User: The target is a dinitrogenase iron-molybdenum cofactor biosynthesis domain-containing protein from a Micrarchaeota archaeon, and the binder is a nanobody. How does the starting design sit on it?

Target: MIEEYSFGRIVISGKEYSNDVILIGGKVYPEWWRRKGHFLSREDLGPILKAQIRTLIIGKGYNSVMRIGEDVREYCREKGIELIELGSREAVEKVNELMWGKRHATKDDADSAKPAKGIAAGIHLTC

Starting design: QVQLVESGGGVVQAGGSLRLSCAASGSLSNIYQVAWYRQAPGNVRRLVAAIAVDADKANYEDSVRGRFTISRDNAENTVSLQMNSLKPEDTAIYYCNVKHAPGDYLGYEESWGQGTQVTVSS

Co-folded model of the target and the binder:
């Protein structure tokens, strides 16, 4: 579960990350980079390309500077994947909602919940 | 490789201003981002301001927005942070950072300065 997000910083399941991350079914793939920095191409999806997902959430950065390439959009259309692109603050909230079914209201319920299958995310932490 | 050296830190009264400067030495190619981070005593290093170089856009952590201005001078290979209306909670070691790909695409390469102390007294 994503516990905190701020400019350049994210806390997931008690661990802090200062570089971009991919999440697939609750598993964190740290040190996510792209060939063109603030431009996401299909090859940059990495482990997402091998996952069986129905929804891909892309956090475009704190100020939504990251652009999403048409090849990513085409990939999602071809696979029947719903692409949700948001600024990273909103993307974090959406990941918690869809992957964890979660708000902060009931800690005990959250501890027993397993991450939803078929959800992946790529979160750009800075601009 | 690239070495970064910060300067401009010091002691200032609350409400005052300081200007930090970061000089890069060595080759800078394919820079994606220049940034300032800070680390208060007992805390983790946190991003304060960054320029997304490929989009030519600056952004700021909420607590400094409107008070701090990040800029860079491409010709001089310098990055600056103008800090106005300083508060005691701005007291920290400030670090310059760049992200770049120095010709072999194996992922981001980062360079960090050694840091410069900023102390804001009440």
């Amino acid at each position: 579960m994503i516990e905190e997000y701020s400019f350049g910083r994210i806390v997931i399941s008690g661990k802090e990350y200062s570089n971009d991350v991919i999440l697939i079914g609750g598993k964190v793939y740290p040190e996510w980079w792209r060939r063109k920095g603030h431009f996401l191409s299909r090859e940059d999806l990495g482990p997402i390309l091998k996952a069986q997902i129905r929804t891909l959430i892309i956090g475009k950065g704190y100020n939504s500077v990251m652009r999403i390439g048409e090849d990513v959009r085409e990939y999602c259309r071809e696979k029947g994947i719903e692409l949700i692109e948001l600024g990273s603050r909103e993307a974090v909230e959406k990941v918690n909602e869809l992957m964890w079914g979660k708000r902060h209201a009931t800690k005990d319920d959250a501890d027993s919940a397993k991450p939803a299958k078929g959800i992946a995310a790529g979160i750009h932490l800075t601009c | 490789q690239v070495q970064l050296v910060e300067s401009g830190g010091g002691v200032v009264q609350a409400g005052g201003s300081l200007r930090l400067s970061c000089a890069a030495s060595g080759s800078l190619s394919n820079i994606y981002q220049v940034a300032w981070y800070r680390q208060a005593p007992g805390n983790v290093r946190r991003l304060v301001a960054a320029i997304a170089v490929d989009a030519d856009k600056a952004n700021y952590e909420d607590s400094v927005r409107g008070r701090f201005t990040i800029s860079r001078d491409n010709a001089e290979n310098t990055v600056s942070l103008q800090m106005n209306s300083l508060k005691p909670e701005d007291t920290a070691i400030y670090y310059c950072n760049v992200k770049h790909a120095p010709g072999d695409y194996l992922g981001y390469e980062e360079s960090w300065g050694q840091g410069t102390q900023v102390t804001v007294s009440s």

Expert: The structures and binding effects described here are model predictions, not experimental findings. Numbering runs sequentially along each chain, without an antibody scheme.

The binder's CDR2 lies against target F7, H38, Y62, N63, V65 and C127, while CDR1 meets target G37 and T126. CDR3 reaches target N19 and the loop from W33 to G37. From the binder's framework, L47 rests on target F7 and T126, and R46 sits beside the similarly charged target R9.

User: What does K99T in CDR3 do?

Expert: It brings a large predicted loss. Binder K99 hydrogen-bonds to target N19, and with threonine there is no reliable pose. Threonine is much shorter and uncharged, so it may be unable to reach the target from here.

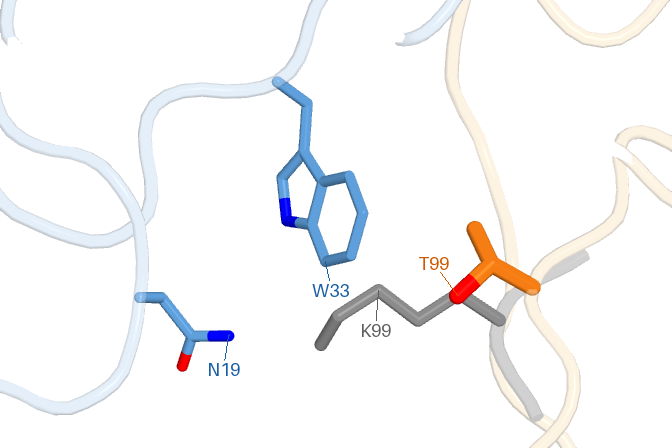
K99T beside target N19 and W33, with the old side chain gray, the new one orange and target residues blue. These views use one predicted model apiece and draw its polar contacts as dashes; the text counts only contacts that most of the models share.

User: And Y32I, in CDR1?

Expert: That design comes out far behind the start in the prediction. The tyrosine lies against target G37, whereas the isoleucine design cannot be placed with confidence. Glycine leaves the backbone exposed, and a flat ring may cover it better than a branched side chain.

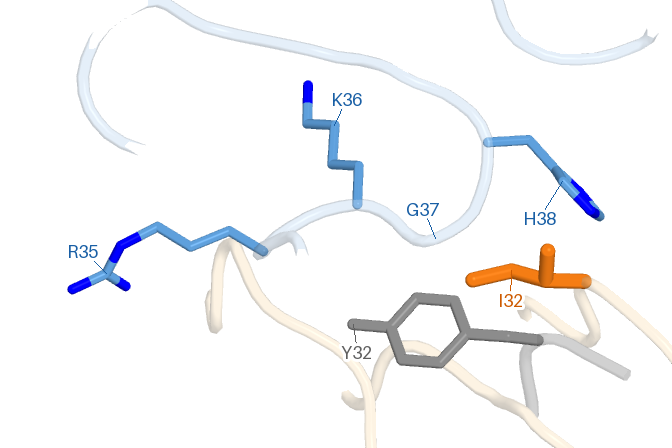
Y32I with target R35, K36, G37 and H38.

User: What about K57V+N59Y in CDR2?

Expert: Predicted affinity is essentially unchanged, so the start remains the best design so far. Valine keeps the lysine's contact with target V65 and adds N63. Tyrosine still meets target F7 and Y62, but gives up the asparagine's packing and hydrogen bond with N63. The substitutions may offset each other, or each may matter little.

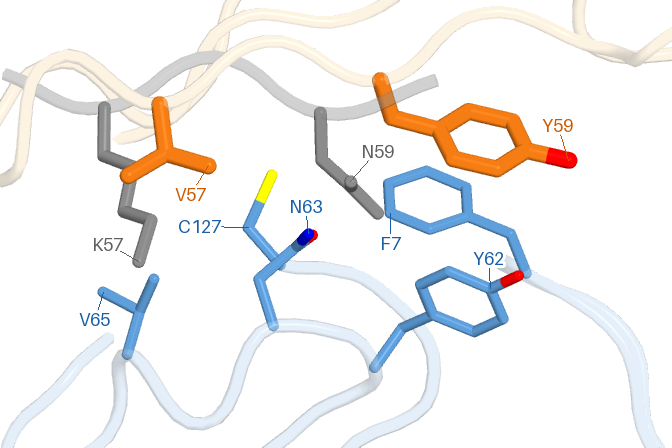
K57V+N59Y among target F7, Y62, N63, V65 and C127.

User: How does Q33E+D54E fare?

Expert: It is a predicted gain, and both substitutions carry forward. In CDR1, E33 keeps the glutamine's hydrogen bond to target T126 and now also packs against it. In CDR2, D54 touched and hydrogen-bonded to target H38, while the longer E54 forms a salt bridge with target R67. Acidic groups plausibly suit this site's many basic residues, but neither substitution can be credited alone.

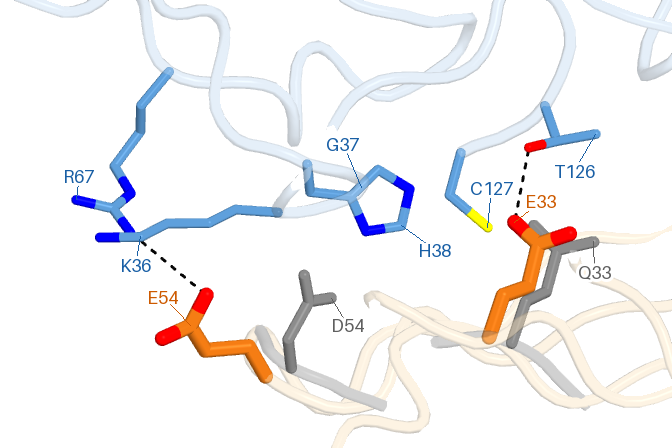
Q33E+D54E with nearby target residues, including H38, R67 and T126.

User: What happens on adding K57R+A101G?

Expert: Predicted affinity is much lower. In the best design so far, binder K57 touches target N63 and binder A101, in CDR3, touches target K36; the new design has no dependable pose. Arginine adds a bulkier charged tip, and glycine removes a methyl group and loosens the backbone. Either could be responsible.

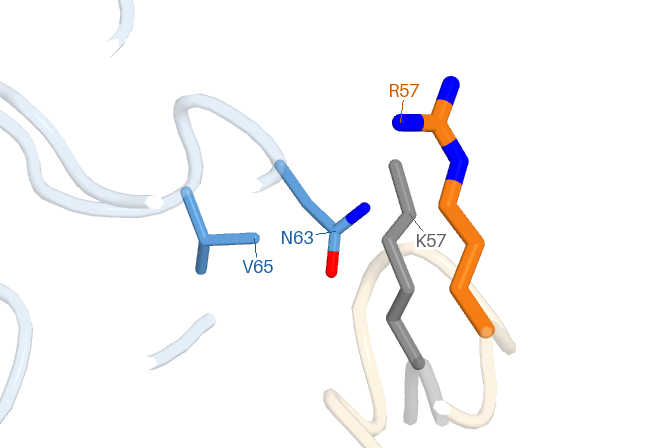
K57R next to target N63 and V65.

User: And E33G+Y108W?

Expert: The pair is computed to be strongly unfavorable, leaving the binder's placement uncertain. Glycine removes the side chain that hydrogen-bonds to target T126, while tryptophan enlarges a CDR3 residue with no consistent contact in the best design so far. The missing hydrogen bond is a natural suspect, though the tryptophan may contribute.

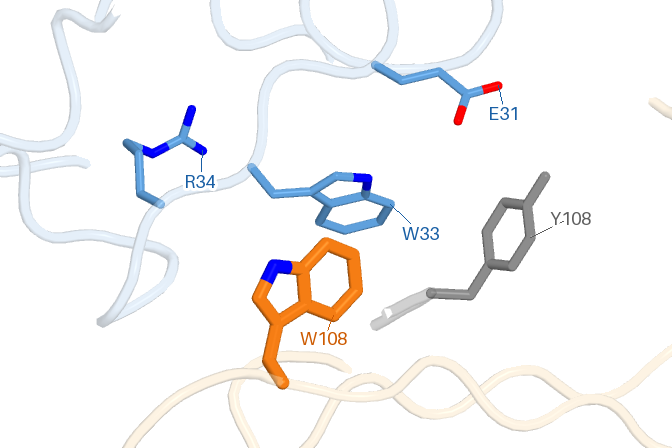
Y108W laid onto the earlier design's pose, near target E31, W33 and R34.

User: What does G107D do in CDR3?

Expert: It is expected to reduce affinity sharply. The glycine has no lasting contact with the target, and the aspartate design yields no trustworthy pose, so contacts do not explain this. The loop may need a backbone shape that glycine adopts more easily.

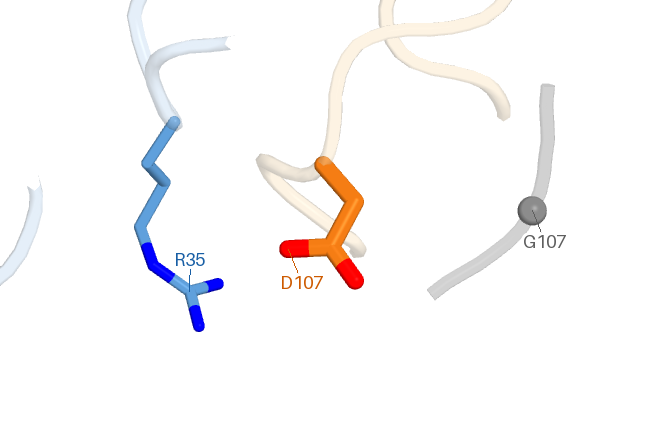
G107D superimposed on the earlier design's pose, with target R35.

User: How about K57I alone?

Expert: It comes out ahead in the prediction and joins Q33E+D54E in the best design so far. Isoleucine touches target N63 just as lysine did, while elsewhere binder R46 stops packing against target R9. A compact, uncharged side chain may suit this spot, and less contact between two arginines could also help.

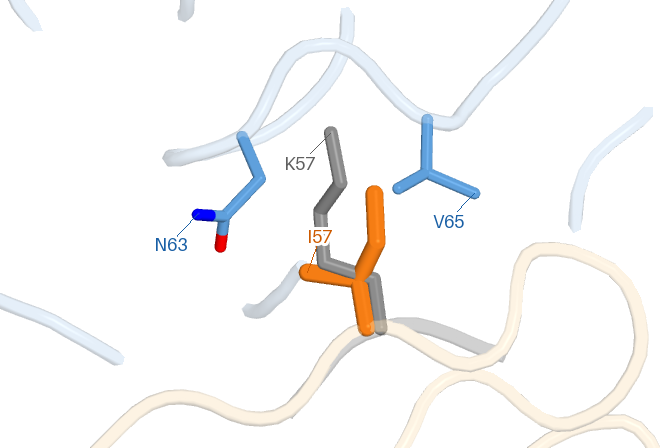
K57I alongside target N63 and V65.

User: What about G103Y in CDR3?

Expert: This is a predicted loss. Neither glycine nor tyrosine holds a contact with the target, so the interface offers no direct explanation. The ring may restrict the loop without gaining a partner.

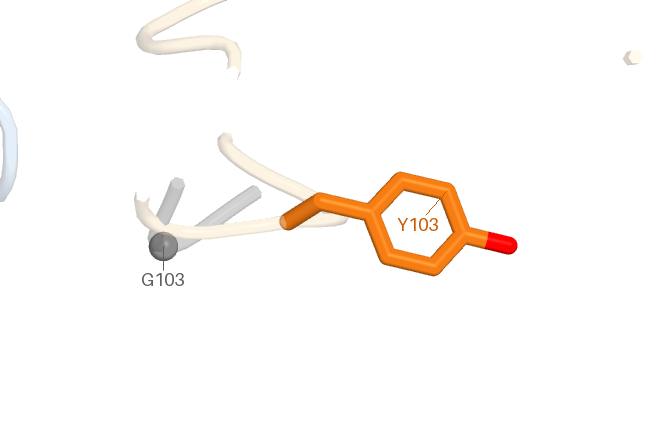
G103Y with the old binder laid onto the new pose and no target residue close enough to draw.

User: And A52G in CDR2?

Expert: The design falls far behind in the prediction. The alanine's methyl group nestles against target V65 and C127, and without it no convincing pose emerges. It probably fills a small hydrophobic space, and may also steady the backbone.

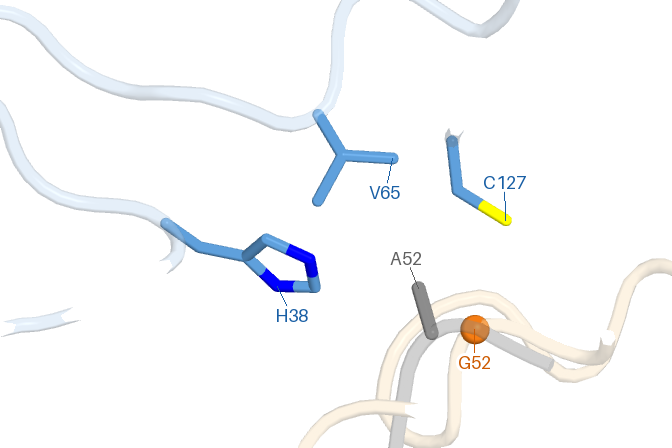
A52G with target H38, V65 and C127.

User: How does Y32H compare with the best design so far?

Expert: Its predicted affinity is lower. Tyrosine rests on target G37 and H38, whereas histidine meets target K36 and G37 and hydrogen-bonds to the G37 backbone. Binder K99 also loses its contact with target W33. The new hydrogen bond apparently does not make up for the lost packing.

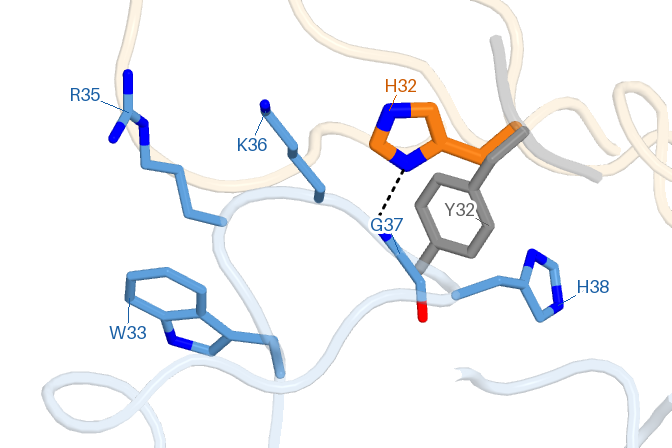
Y32H beside target W33, R35, K36, G37 and H38.

User: What does Y32P+G103E give?

Expert: It is computed to be unfavorable. Proline keeps the contact with target G37 but loses H38, and the glutamate, like the glycine before it, finds no regular partner. Elsewhere, binder I57 picks up target V65 and binder E110 leaves target W33. Losing the aromatic ring would fit the other results at position 32, but the two effects cannot be separated.

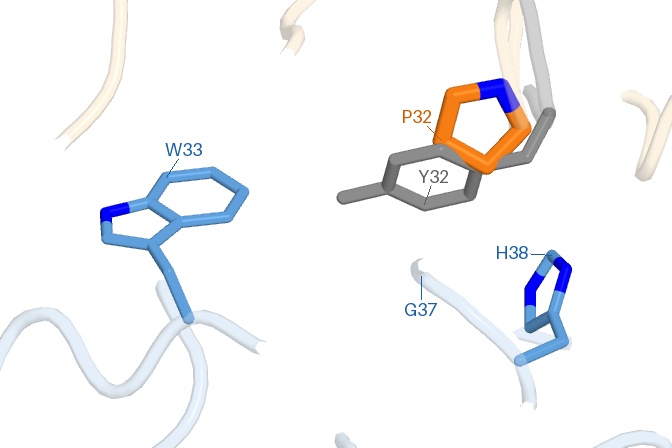
Y32P near target W33, G37 and H38.

User: And N59R?

Expert: The predicted loss is large. Binder N59 fits against target F7, Y62 and N63 and hydrogen-bonds to N63, while the arginine design has no reliable placement. Tyrosine was tolerated alongside K57V without that bond, so arginine's charge or long, flexible shape is the likelier problem.

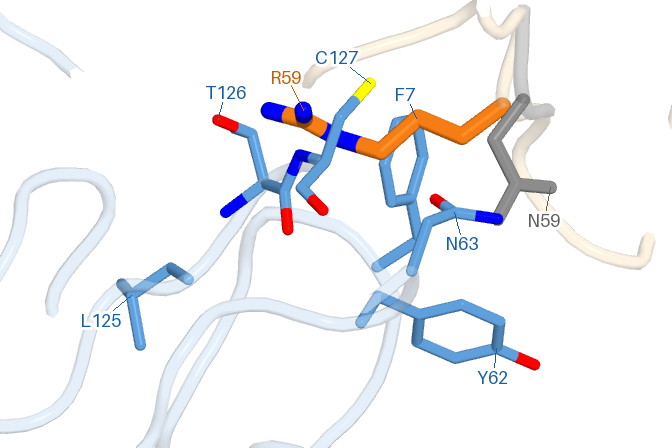
N59R laid onto the earlier design's pose, among target residues including F7, Y62 and N63.

User: What about Y105D in CDR3?

Expert: It is expected to reduce affinity greatly. Although Y105 touched the target in the starting design, it has no persistent contact in the best design so far. Aspartate only grazes target R35, and binder K99 and E110 both lose their packing against target W33. The tyrosine may help hold CDR3 in a shape that presents those residues.

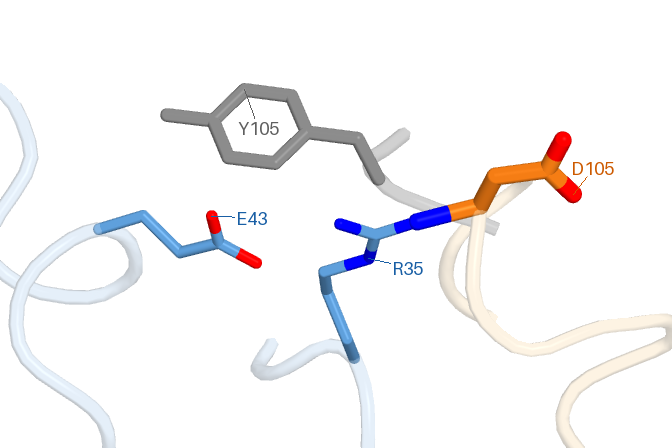
Y105D with target R35 and E43.

User: How does Y32N do?

Expert: It comes out behind in the prediction. Asparagine touches target G37 and H38 as tyrosine did, and binder Y108 even gains contacts with target R34, K36 and G37. The contacts therefore do not account for the loss, though a small amide may cover this surface less well than a broad ring.

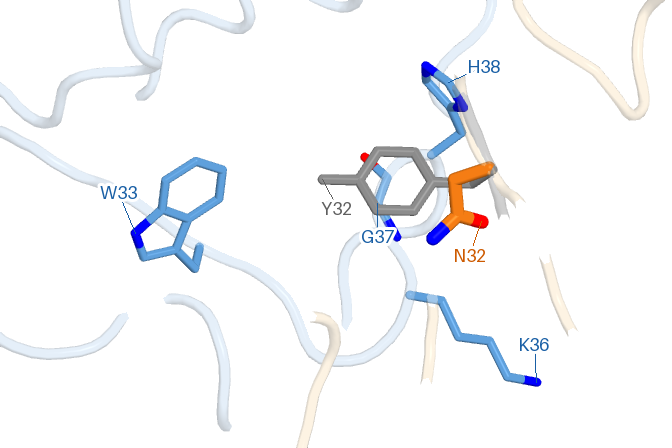
Y32N next to target W33, K36, G37 and H38.

User: And A101D?

Expert: This substitution is expected to enhance affinity, and it is kept. Alanine only brushes target R35, K36 and G37, whereas aspartate packs against K36 and hydrogen-bonds to the G37 backbone. A short acidic side chain plausibly suits this positively charged loop, where it can accept a bond from a backbone amide.

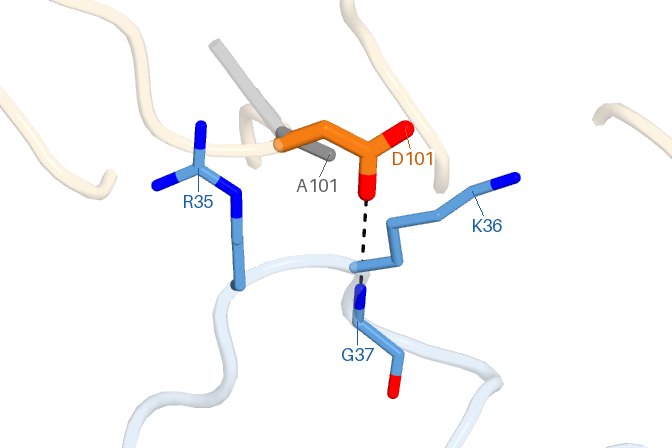
A101D beside target R35, K36 and G37.

User: Which design is best overall?

Expert: The one carrying Q33E+D54E+K57I+A101D. Its predicted affinity is far higher than the start's, and its interface is modelled with confidence.

Final design: QVQLVESGGGVVQAGGSLRLSCAASGSLSNIYEVAWYRQAPGNVRRLVAAIAVEADIANYEDSVRGRFTISRDNAENTVSLQMNSLKPEDTAIYYCNVKHDPGDYLGYEESWGQGTQVTVSS

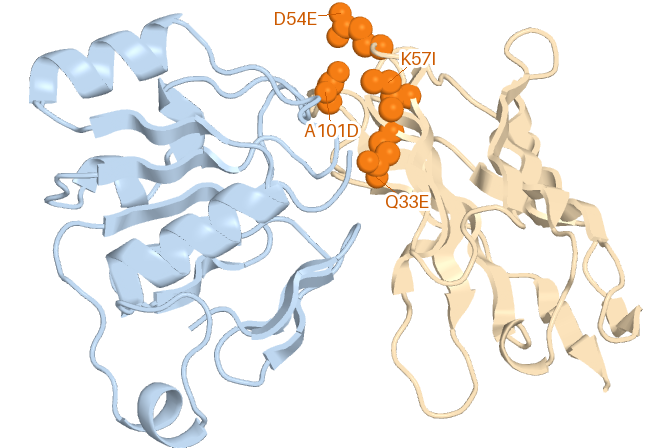
The whole final complex, with the target pale blue, the binder pale orange and side chains that differ from the start as orange spheres.

User: So what does this target want from a binder?

Expert: At the target's basic loop, the predictions favor a tyrosine at binder position 32, covering target G37 and H38, and an aspartate at binder position 101, bonded to the loop's backbone. Binder K99, E109 and E110 lay their long side chains against target W33. Binder E33 hydrogen-bonds to target T126; its predicted gain is shared with binder E54, whose salt bridge is absent from the final interface.

In CDR2, they favor a small hydrophobic alanine at 52 against target V65 and C127, isoleucine over lysine at 57 beside target N63, and a neutral asparagine at 59 among target F7, Y62 and N63. Binder L47 and A50 add nonpolar packing against target F7, as binder A55 does against target V65, though no substitution tests them.

The predictions argue against replacing binder Y32, shortening K99 to threonine, trimming A52 to glycine or putting arginine at 59. They also favor leaving binder G103, Y105 and G107 alone, even though these lack steady contacts. Negative charge is no general remedy on this basic surface: aspartate is computed to be favorable at 101, where it has a definite partner, and strongly unfavorable at 105 and 107.